Editing a nanobody against a RatA family toxin

How can a binder cover a patch of oily side chains while also satisfying the polar groups scattered among them? That is the problem posed by this site on a type II toxin-antitoxin system RatA family toxin from Alphaproteobacteria, where aromatic and aliphatic residues from helices, strands and loops lie beside charged and hydrogen-bonding groups.

The target sequence is: MPRLSKQLVIEHRADEVFDLVADIKRYPEFIKWIRTMKVSGEREEDGVRKYRGEVDVGFKGFSERFATDIAADDENRTVEVSLARGPFKKLQNRWKMSPDGELGTVVDFFIDYEFRNPVLSLLAKANTTLAVNKIMKSFIDEADRRYGERRT

The starting binder, a nanobody of 126 residues, is: EVQLVESGGGVVQPGGSLRLSCAASGFDISSSIVYWYRQAAGIERELIASIITSGLLYYVKSVKGRFTISRDNSENTMYLQMNSLRAEDTGLYYCAKLDFGYDGEAILLGLYREYWGQGTLVTVSS

In silico complex, binder last:
Amino acid sequence: MPRLSKQLVIEHRADEVFDLVADIKRYPEFIKWIRTMKVSGEREEDGVRKYRGEVDVGFKGFSERFATDIAADDENRTVEVSLARGPFKKLQNRWKMSPDGELGTVVDFFIDYEFRNPVLSLLAKANTTLAVNKIMKSFIDEADRRYGERRT
Amino acid sequence: EVQLVESGGGVVQPGGSLRLSCAASGFDISSSIVYWYRQAAGIERELIASIITSGLLYYVKSVKGRFTISRDNSENTMYLQMNSLRAEDTGLYYCAKLDFGYDGEAILLGLYREYWGQGTLVTVSS
């Protein structure tokens, strides 16, 4: 069962990184397999913003639509993602952004998932670290574009 | 055109052996993710064995140690050697191919196409 915990440092402020991760409507601008993202059901419960992302993904004639439920906690700078509908048997994803000095962020990333197609889950298990690293690179590059490069 | 043609099914006694073949055309089996499903009557099909890469094989617990998946790249053919067969191994056996033309990072999005053949029947007499 694919599960990964990863910690990394991003050279941007924790509020900036949190805003980037929570702002899923802009994911199509910088994640190349996301064609569209529709956000709905926006509400606040107990100080946590909750919304649904309906995503259309595609690559070279393959396409899929799925939906996730997001809980973005501004106070604790956490983003929790769970499955609403899609090719997964289960999906849990959590981001936590903690300040690293004035200009940096420690990101604690967690994902636990299983696909309905078991071969896809086996393949994903072998490739989870690589996939996460490439996704993180996309977020770092977008943070640099949005907020200016701050690494020395 | 991607095609998969299974053969080698038949009737066998408990404890016996069979070797299934899956002849592939329209793609190169040596560079493909290929596997076997089986489907007993009234039950959803079950993944039983797969080749993910040349060094990564998978078997479901119920067949591990009894079944062996392999391929012959020169014949573009995948095999399933089934030993120590049991009544519960009775079913329709399909070979399949997973096509996902994505970089590894896209795997977390679950984008794929699956191809399989018509199946070959294995009956373990009770």

Residues are numbered sequentially along each chain, not by an antibody scheme. All structures and effects on binding here are computed, not measured. Each step edits the template, meaning the best design so far. At the start, most contacts come from the binder's third complementarity-determining loop, CDR3.

What does p.Tyr102Phe do to the predicted strength of the complex? Nothing notable, so the template stays. The binder's Tyr102, in CDR3, rests against target Phe59, whereas phenylalanine, which lacks the hydroxyl, meets target Asn127. Binder Tyr35 also gains a hydrogen bond to target Asn117. The hydroxyl at 102 appears dispensable, with the altered contacts roughly balancing.

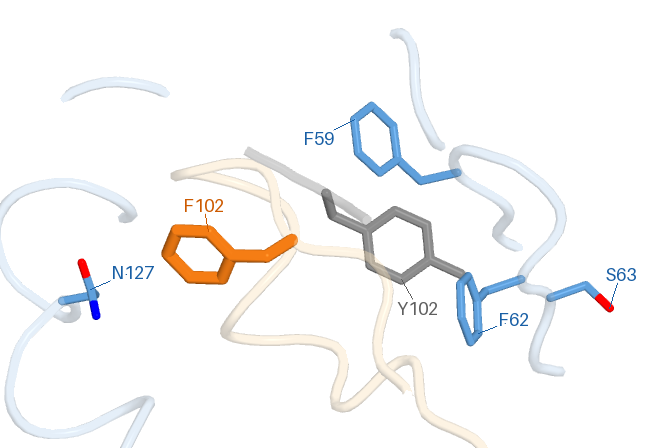
The site of p.Tyr102Phe, with the old side chain gray, the new one orange, and target Phe59, Phe62, Ser63 and Asn127 blue. The close-ups each come from a single predicted structure, whose polar contacts are dashed; the text counts only contacts that most of the models share.

Is p.Gly104Pro an upgrade over the template for binding? Yes, it is a predicted upgrade, and it is carried forward. Gly104 in CDR3 only grazes target Ala131, while proline lays its ring against Leu130 and Ala131 on a target helix. Binder Tyr112 loses its contact with target Asn117. The added nonpolar surface probably outweighs that loss, and proline may also steady the loop by restricting its backbone.

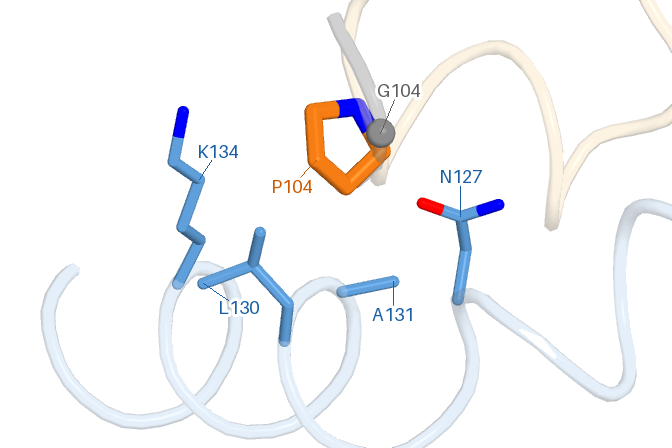
The edit p.Gly104Pro beside target Asn127, Leu130, Ala131 and Lys134.

In your opinion, do p.Gly101Leu and p.Tyr112Asn together push the binder's affinity up or down? Up, by a large predicted margin, and both CDR3 edits join the template. Where Gly101 hardly reaches target Phe62, leucine nestles against the target's aromatic Trp33, Phe59 and Phe62. At binder position 112, tyrosine's packing against target Leu120 gives way to a hydrogen bond between the backbones of the new asparagine and target Ser63.

Among other shifts, binder Asp103 gains a hydrogen bond to target Trp33, while binder Glu105 leaves target Lys134. Covering the aromatic rings and pairing the backbones could each help, but the edits arrive together, so neither can claim the gain alone.

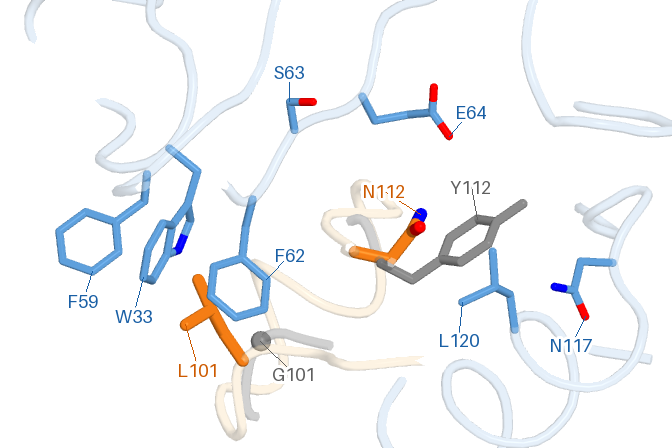
The edits p.Gly101Leu and p.Tyr112Asn with target residues including Trp33, Phe59, Phe62, Ser63 and Leu120.

Does p.Asp99Glu reduce the binder's affinity for the target? No, predicted affinity stays about as it is, and the template is unchanged. Either acid at this CDR3 position lies against target Phe62. Binder Glu105 regains target Lys134, and binder Ile33 loses target Val119. There seems to be room for an extra methylene group, but no reward for it.

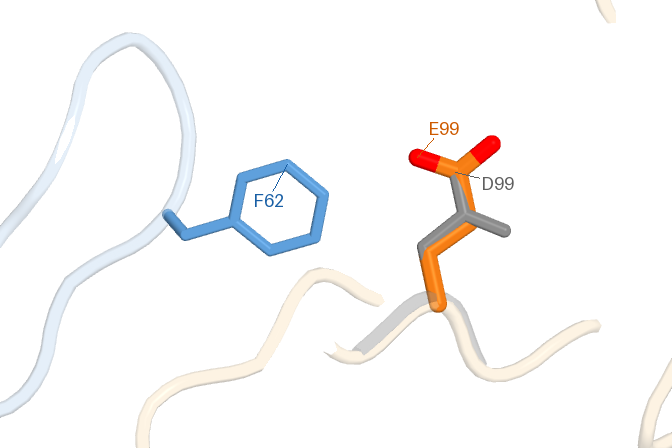
The edit p.Asp99Glu next to target Phe62.

What does pairing p.Ile33Thr with p.Asp99Glu do to the strength of the complex? It weakens the modelled complex, and the pair is dropped. Binder Ile33, in CDR1, touches target Val119 and Leu123, but the smaller, more polar threonine keeps only Val119. Binder Glu99 still meets target Phe62, while target Leu120 trades binder Leu98 for binder Phe100. Since p.Asp99Glu alone changes little, suspicion falls on the threonine, or on the combination.

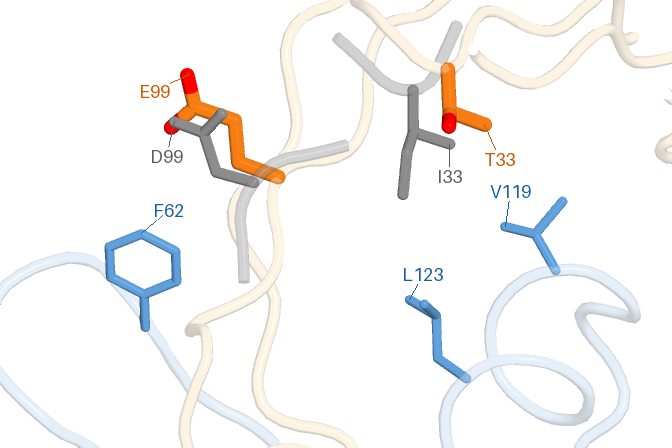
The edits p.Ile33Thr and p.Asp99Glu with target Phe62, Val119 and Leu123.

Is p.Leu111Ser an upgrade over the template for binding? No, it is a large predicted downgrade and is not kept. The binder's Leu111, in CDR3, sits against target Trp33, Val57, Gly58 and Phe62. Serine merely brushes target Val57, Phe62 and Glu64, and the salt bridge from binder Asp103 to target Lys134 also disappears. A short polar side chain probably leaves this hydrophobic patch poorly filled, and contacts gained elsewhere do not compensate.

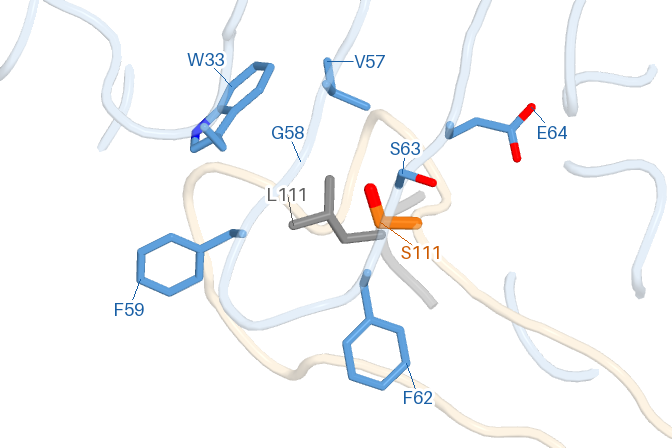
The edit p.Leu111Ser among target residues including Trp33, Val57, Gly58, Phe62 and Glu64.

Which way would you say p.Phe100Val pushes the binder's affinity? Up, in the prediction, and the edit enters the template. Both side chains at this CDR3 position contact target Leu123, while binder Ile33 draws back from target Val119 and Leu123. The contacts do not explain the gain. Perhaps the compact, branched valine suits the loop's shape better than a bulky ring.

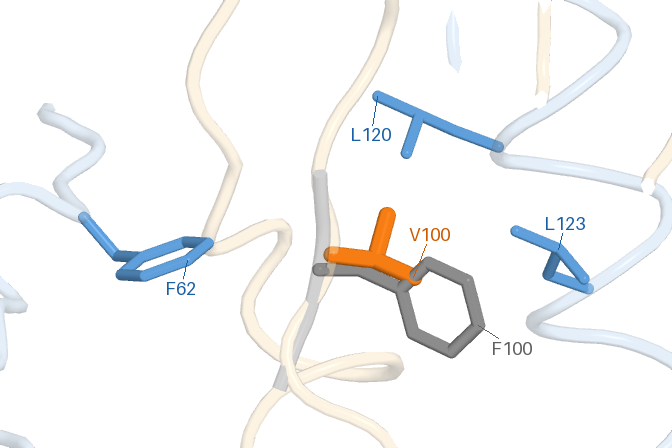
The edit p.Phe100Val near target Phe62, Leu120 and Leu123.

Do p.Leu101Pro and p.Leu108Phe together reduce the binder's affinity? No, they leave computed affinity about level, and neither CDR3 edit is adopted. Proline at 101 keeps leucine's contacts with target Phe59 and Phe62 but not Trp33. Leu108 touches target Tyr113 and Ala131, and phenylalanine adds target Ile111, Thr128, Val132 and Ile135, plus a backbone hydrogen bond to Tyr113. Meanwhile, binder Asp103 loses its hydrogen bond to target Trp33 and its salt bridge to target Lys134. Gains and losses may cancel, or each may matter little.

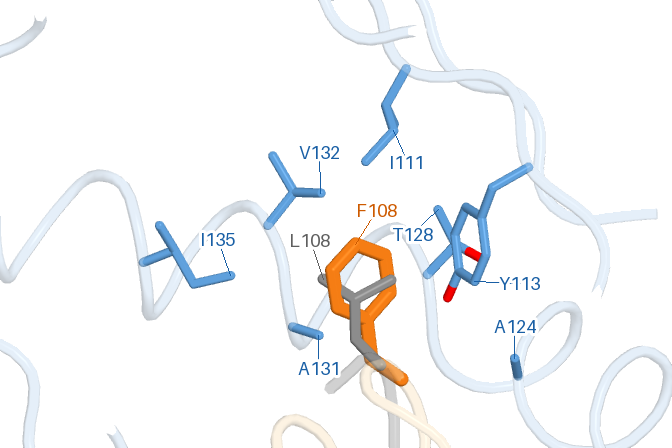
The edit p.Leu108Phe from this pair, with target residues including Ile111, Tyr113, Thr128, Val132 and Ile135.

What does p.Asp103Glu do to the strength of the complex? Nothing notable is predicted, and the template stands. Asp103 in CDR3 lies against target Trp33, hydrogen-bonds to it and forms a salt bridge with target Lys134. The longer glutamate retains only the packing. Those polar links may be worth little because water competes for them, or new contacts, such as binder Tyr58 with target Leu122, may offset their loss.

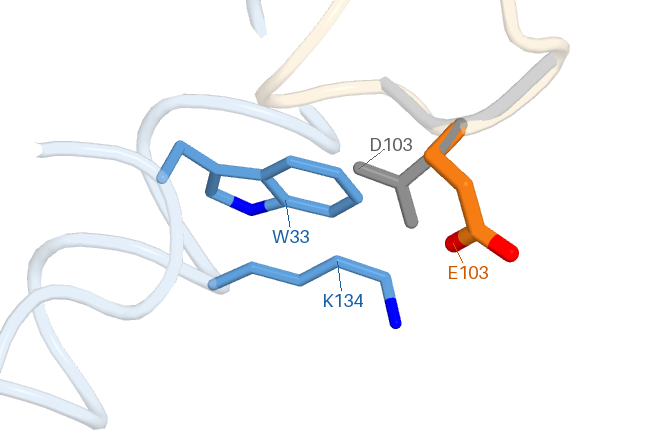
The edit p.Asp103Glu beside target Trp33 and Lys134.

Is p.Asp99Ala an upgrade over the template for binding? No, it is a steep downgrade in predicted binding and is discarded. Alanine touches target Phe62, as aspartate does, but its CDR3 neighbours suffer: Val100 loses target Leu123, and Leu101 loses target Trp33 and Phe59. Because glutamate is tolerated at 99, a reasonable inference is that an acidic group helps hold this stretch of loop in position.

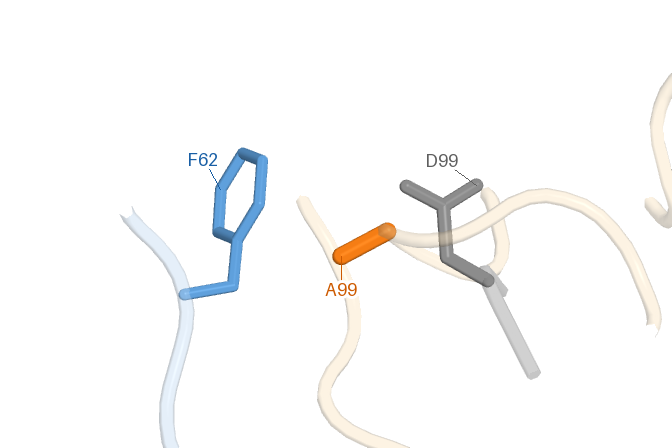
The edit p.Asp99Ala near target Phe62, with the old binder superimposed on the new pose.

Would you expect p.Leu108Phe alone to push affinity up or down? Neither direction, it seems from the model, so leucine stays. The ring again extends beyond leucine's target partners, Tyr113 and Ala131, to Ile111, Thr128, Val132 and Ile135. Broader contact here apparently brings no net benefit. The result also suggests that proline at binder position 101 costs little in the earlier pair.

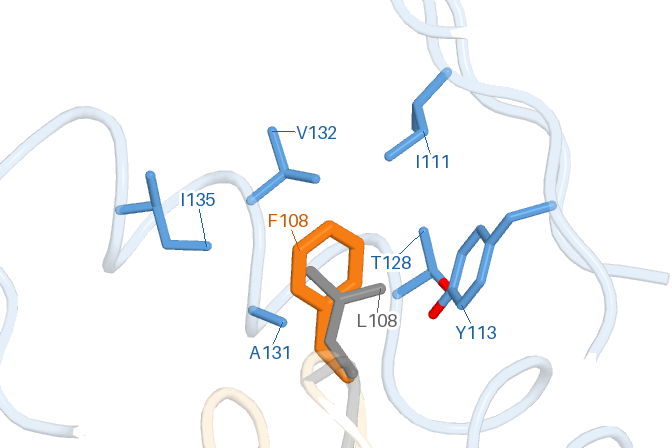
The edit p.Leu108Phe among target Ile111, Tyr113, Thr128, Ala131, Val132 and Ile135.

Does p.Ser50Phe reduce the binder's affinity for the target? Yes, it reduces predicted affinity, and the template keeps serine. Ser50 in CDR2 scarcely meets target Val119, whereas phenylalanine presses against target Val119 and Leu122. Added hydrophobic contact does not account for a decline, though the large ring may crowd this part of the interface.

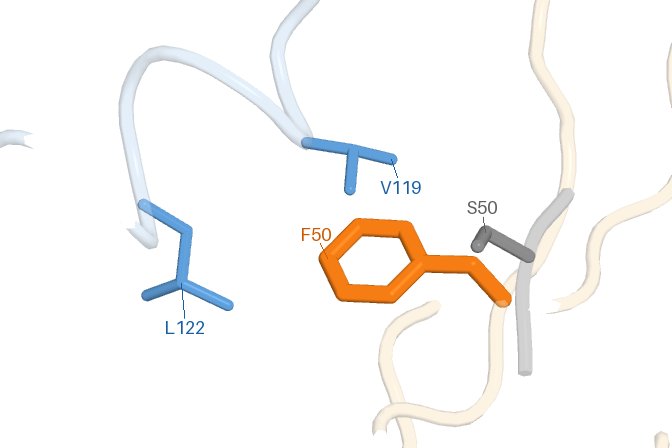
The edit p.Ser50Phe beside target Val119 and Leu122.

What do p.Asp99Trp and p.Gly110Tyr do to the strength of the complex? They weaken it greatly in the prediction, and both CDR3 edits are set aside. Tryptophan keeps aspartate's contact with target Phe62. Gly110 skims target Ser63, Glu64 and Phe115, while tyrosine leans on target Phe115, Leu123 and Ala124. Binder Leu101 loses target Trp33, and binder Asp103 loses its polar links to target Trp33 and Lys134. Removing the acid at 99 could be enough, as alanine suggests, so the tyrosine's own effect is unknown.

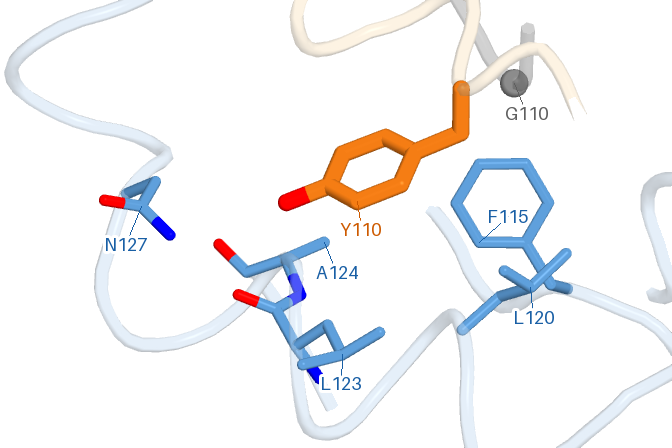
The edit p.Gly110Tyr with target Phe115, Leu120, Leu123, Ala124 and Asn127.

Is p.Ile107Met with p.Arg113Lys an upgrade over the template? No, it is a sideways move for predicted binding and is not carried forward. In CDR3, methionine covers target Leu123 and Ala124 just as isoleucine does, and lysine keeps arginine's contact with target Phe62 but not Gly61. Each edit preserves side-chain character, hydrophobic or positive, which probably explains the tolerance.

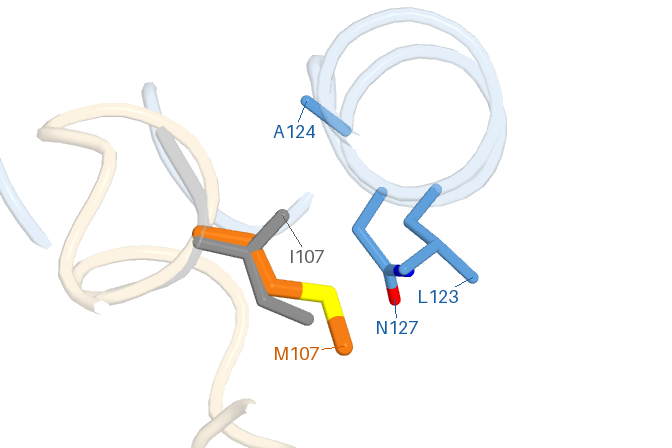
The edit p.Ile107Met near target Leu123, Ala124 and Asn127.

In your view, does p.Leu108Ile push the binder's affinity up or down? Neither, as far as the prediction shows, and the template holds. Both isomers contact target Tyr113 and Ala131, and binder Ile107 picks up target Asn127. With leucine, isoleucine and phenylalanine faring alike, this CDR3 position seems to accept hydrophobic side chains of varied shape.

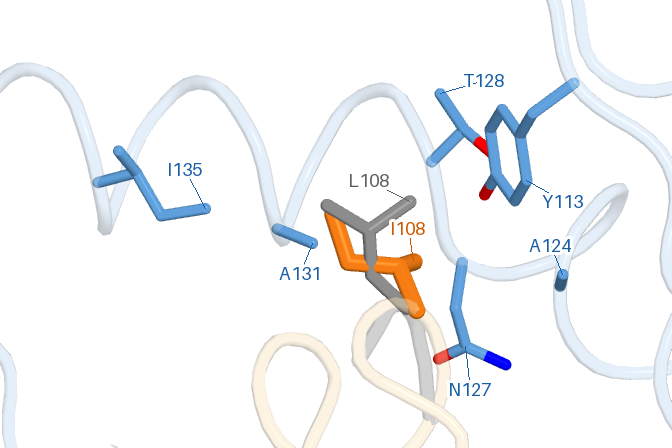
The edit p.Leu108Ile with target residues including Tyr113, Asn127, Ala131 and Ile135.

Does p.Ile33Thr alone reduce the binder's affinity for the target? Yes, it sharply reduces computed affinity, so isoleucine stays. In this template, binder Ile33 only grazes target Val119 and Leu123. Threonine grazes just Val119, and the binder's framework residue Leu47 loses target Pro118. Such small changes hardly explain so large a drop. Since both steps with threonine fare worse, isoleucine may support the binder's own loop arrangement.

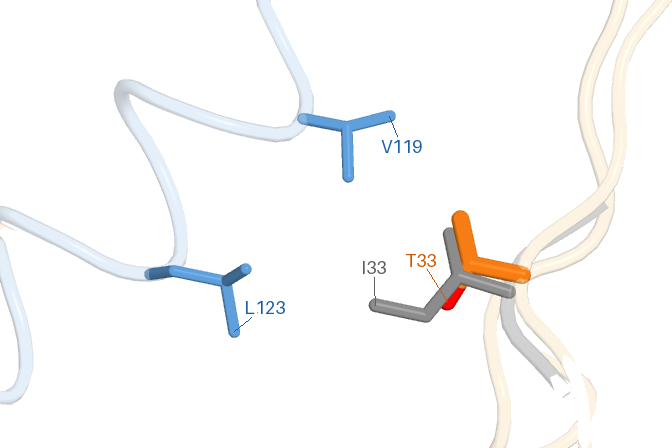
The edit p.Ile33Thr beside target Val119 and Leu123.

The best design overall carries p.Phe100Val, p.Gly101Leu, p.Gly104Pro and p.Tyr112Asn. It is predicted to bind far better than the starting nanobody, and its interface is modelled with confidence.

Its sequence is: EVQLVESGGGVVQPGGSLRLSCAASGFDISSSIVYWYRQAAGIERELIASIITSGLLYYVKSVKGRFTISRDNSENTMYLQMNSLRAEDTGLYYCAKLDVLYDPEAILLGLNREYWGQGTLVTVSS

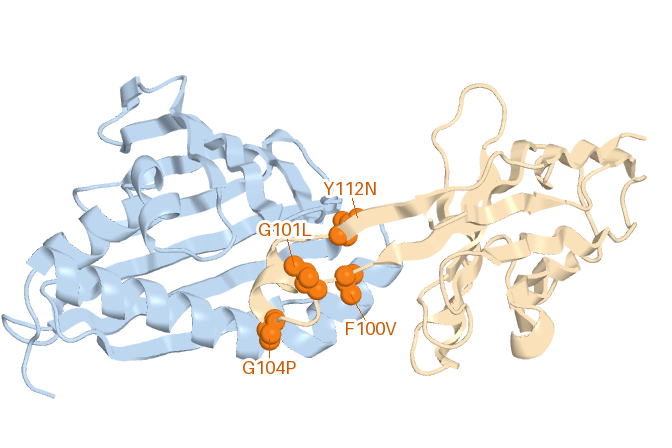
The whole final complex, with the target pale blue, the binder pale orange, and side chains that differ from the start as orange spheres.

For this target, the predictions favor a CDR3 that spreads nonpolar side chains over both the aromatic patch and the helices. Binder Leu111 covers target Trp33, Val57 and Phe62, with binder Leu101 sharing the aromatic rings. Leu101 is favored jointly with binder Asn112, which pairs backbones with target Ser63. Along the helices, the predictions prefer valine to phenylalanine at binder position 100, against target Leu123, and proline to glycine at 104, against target Leu130 and Ala131. Binder positions 107 and 108 accept the hydrophobic alternatives tried.

The predictions also favor keeping an acid at binder position 99 and isoleucine at 33, however modest their direct contacts look. The binder changes they disfavor are a small polar residue at 111, threonine at 33, loss of the acid at 99 and a bulky ring at 50.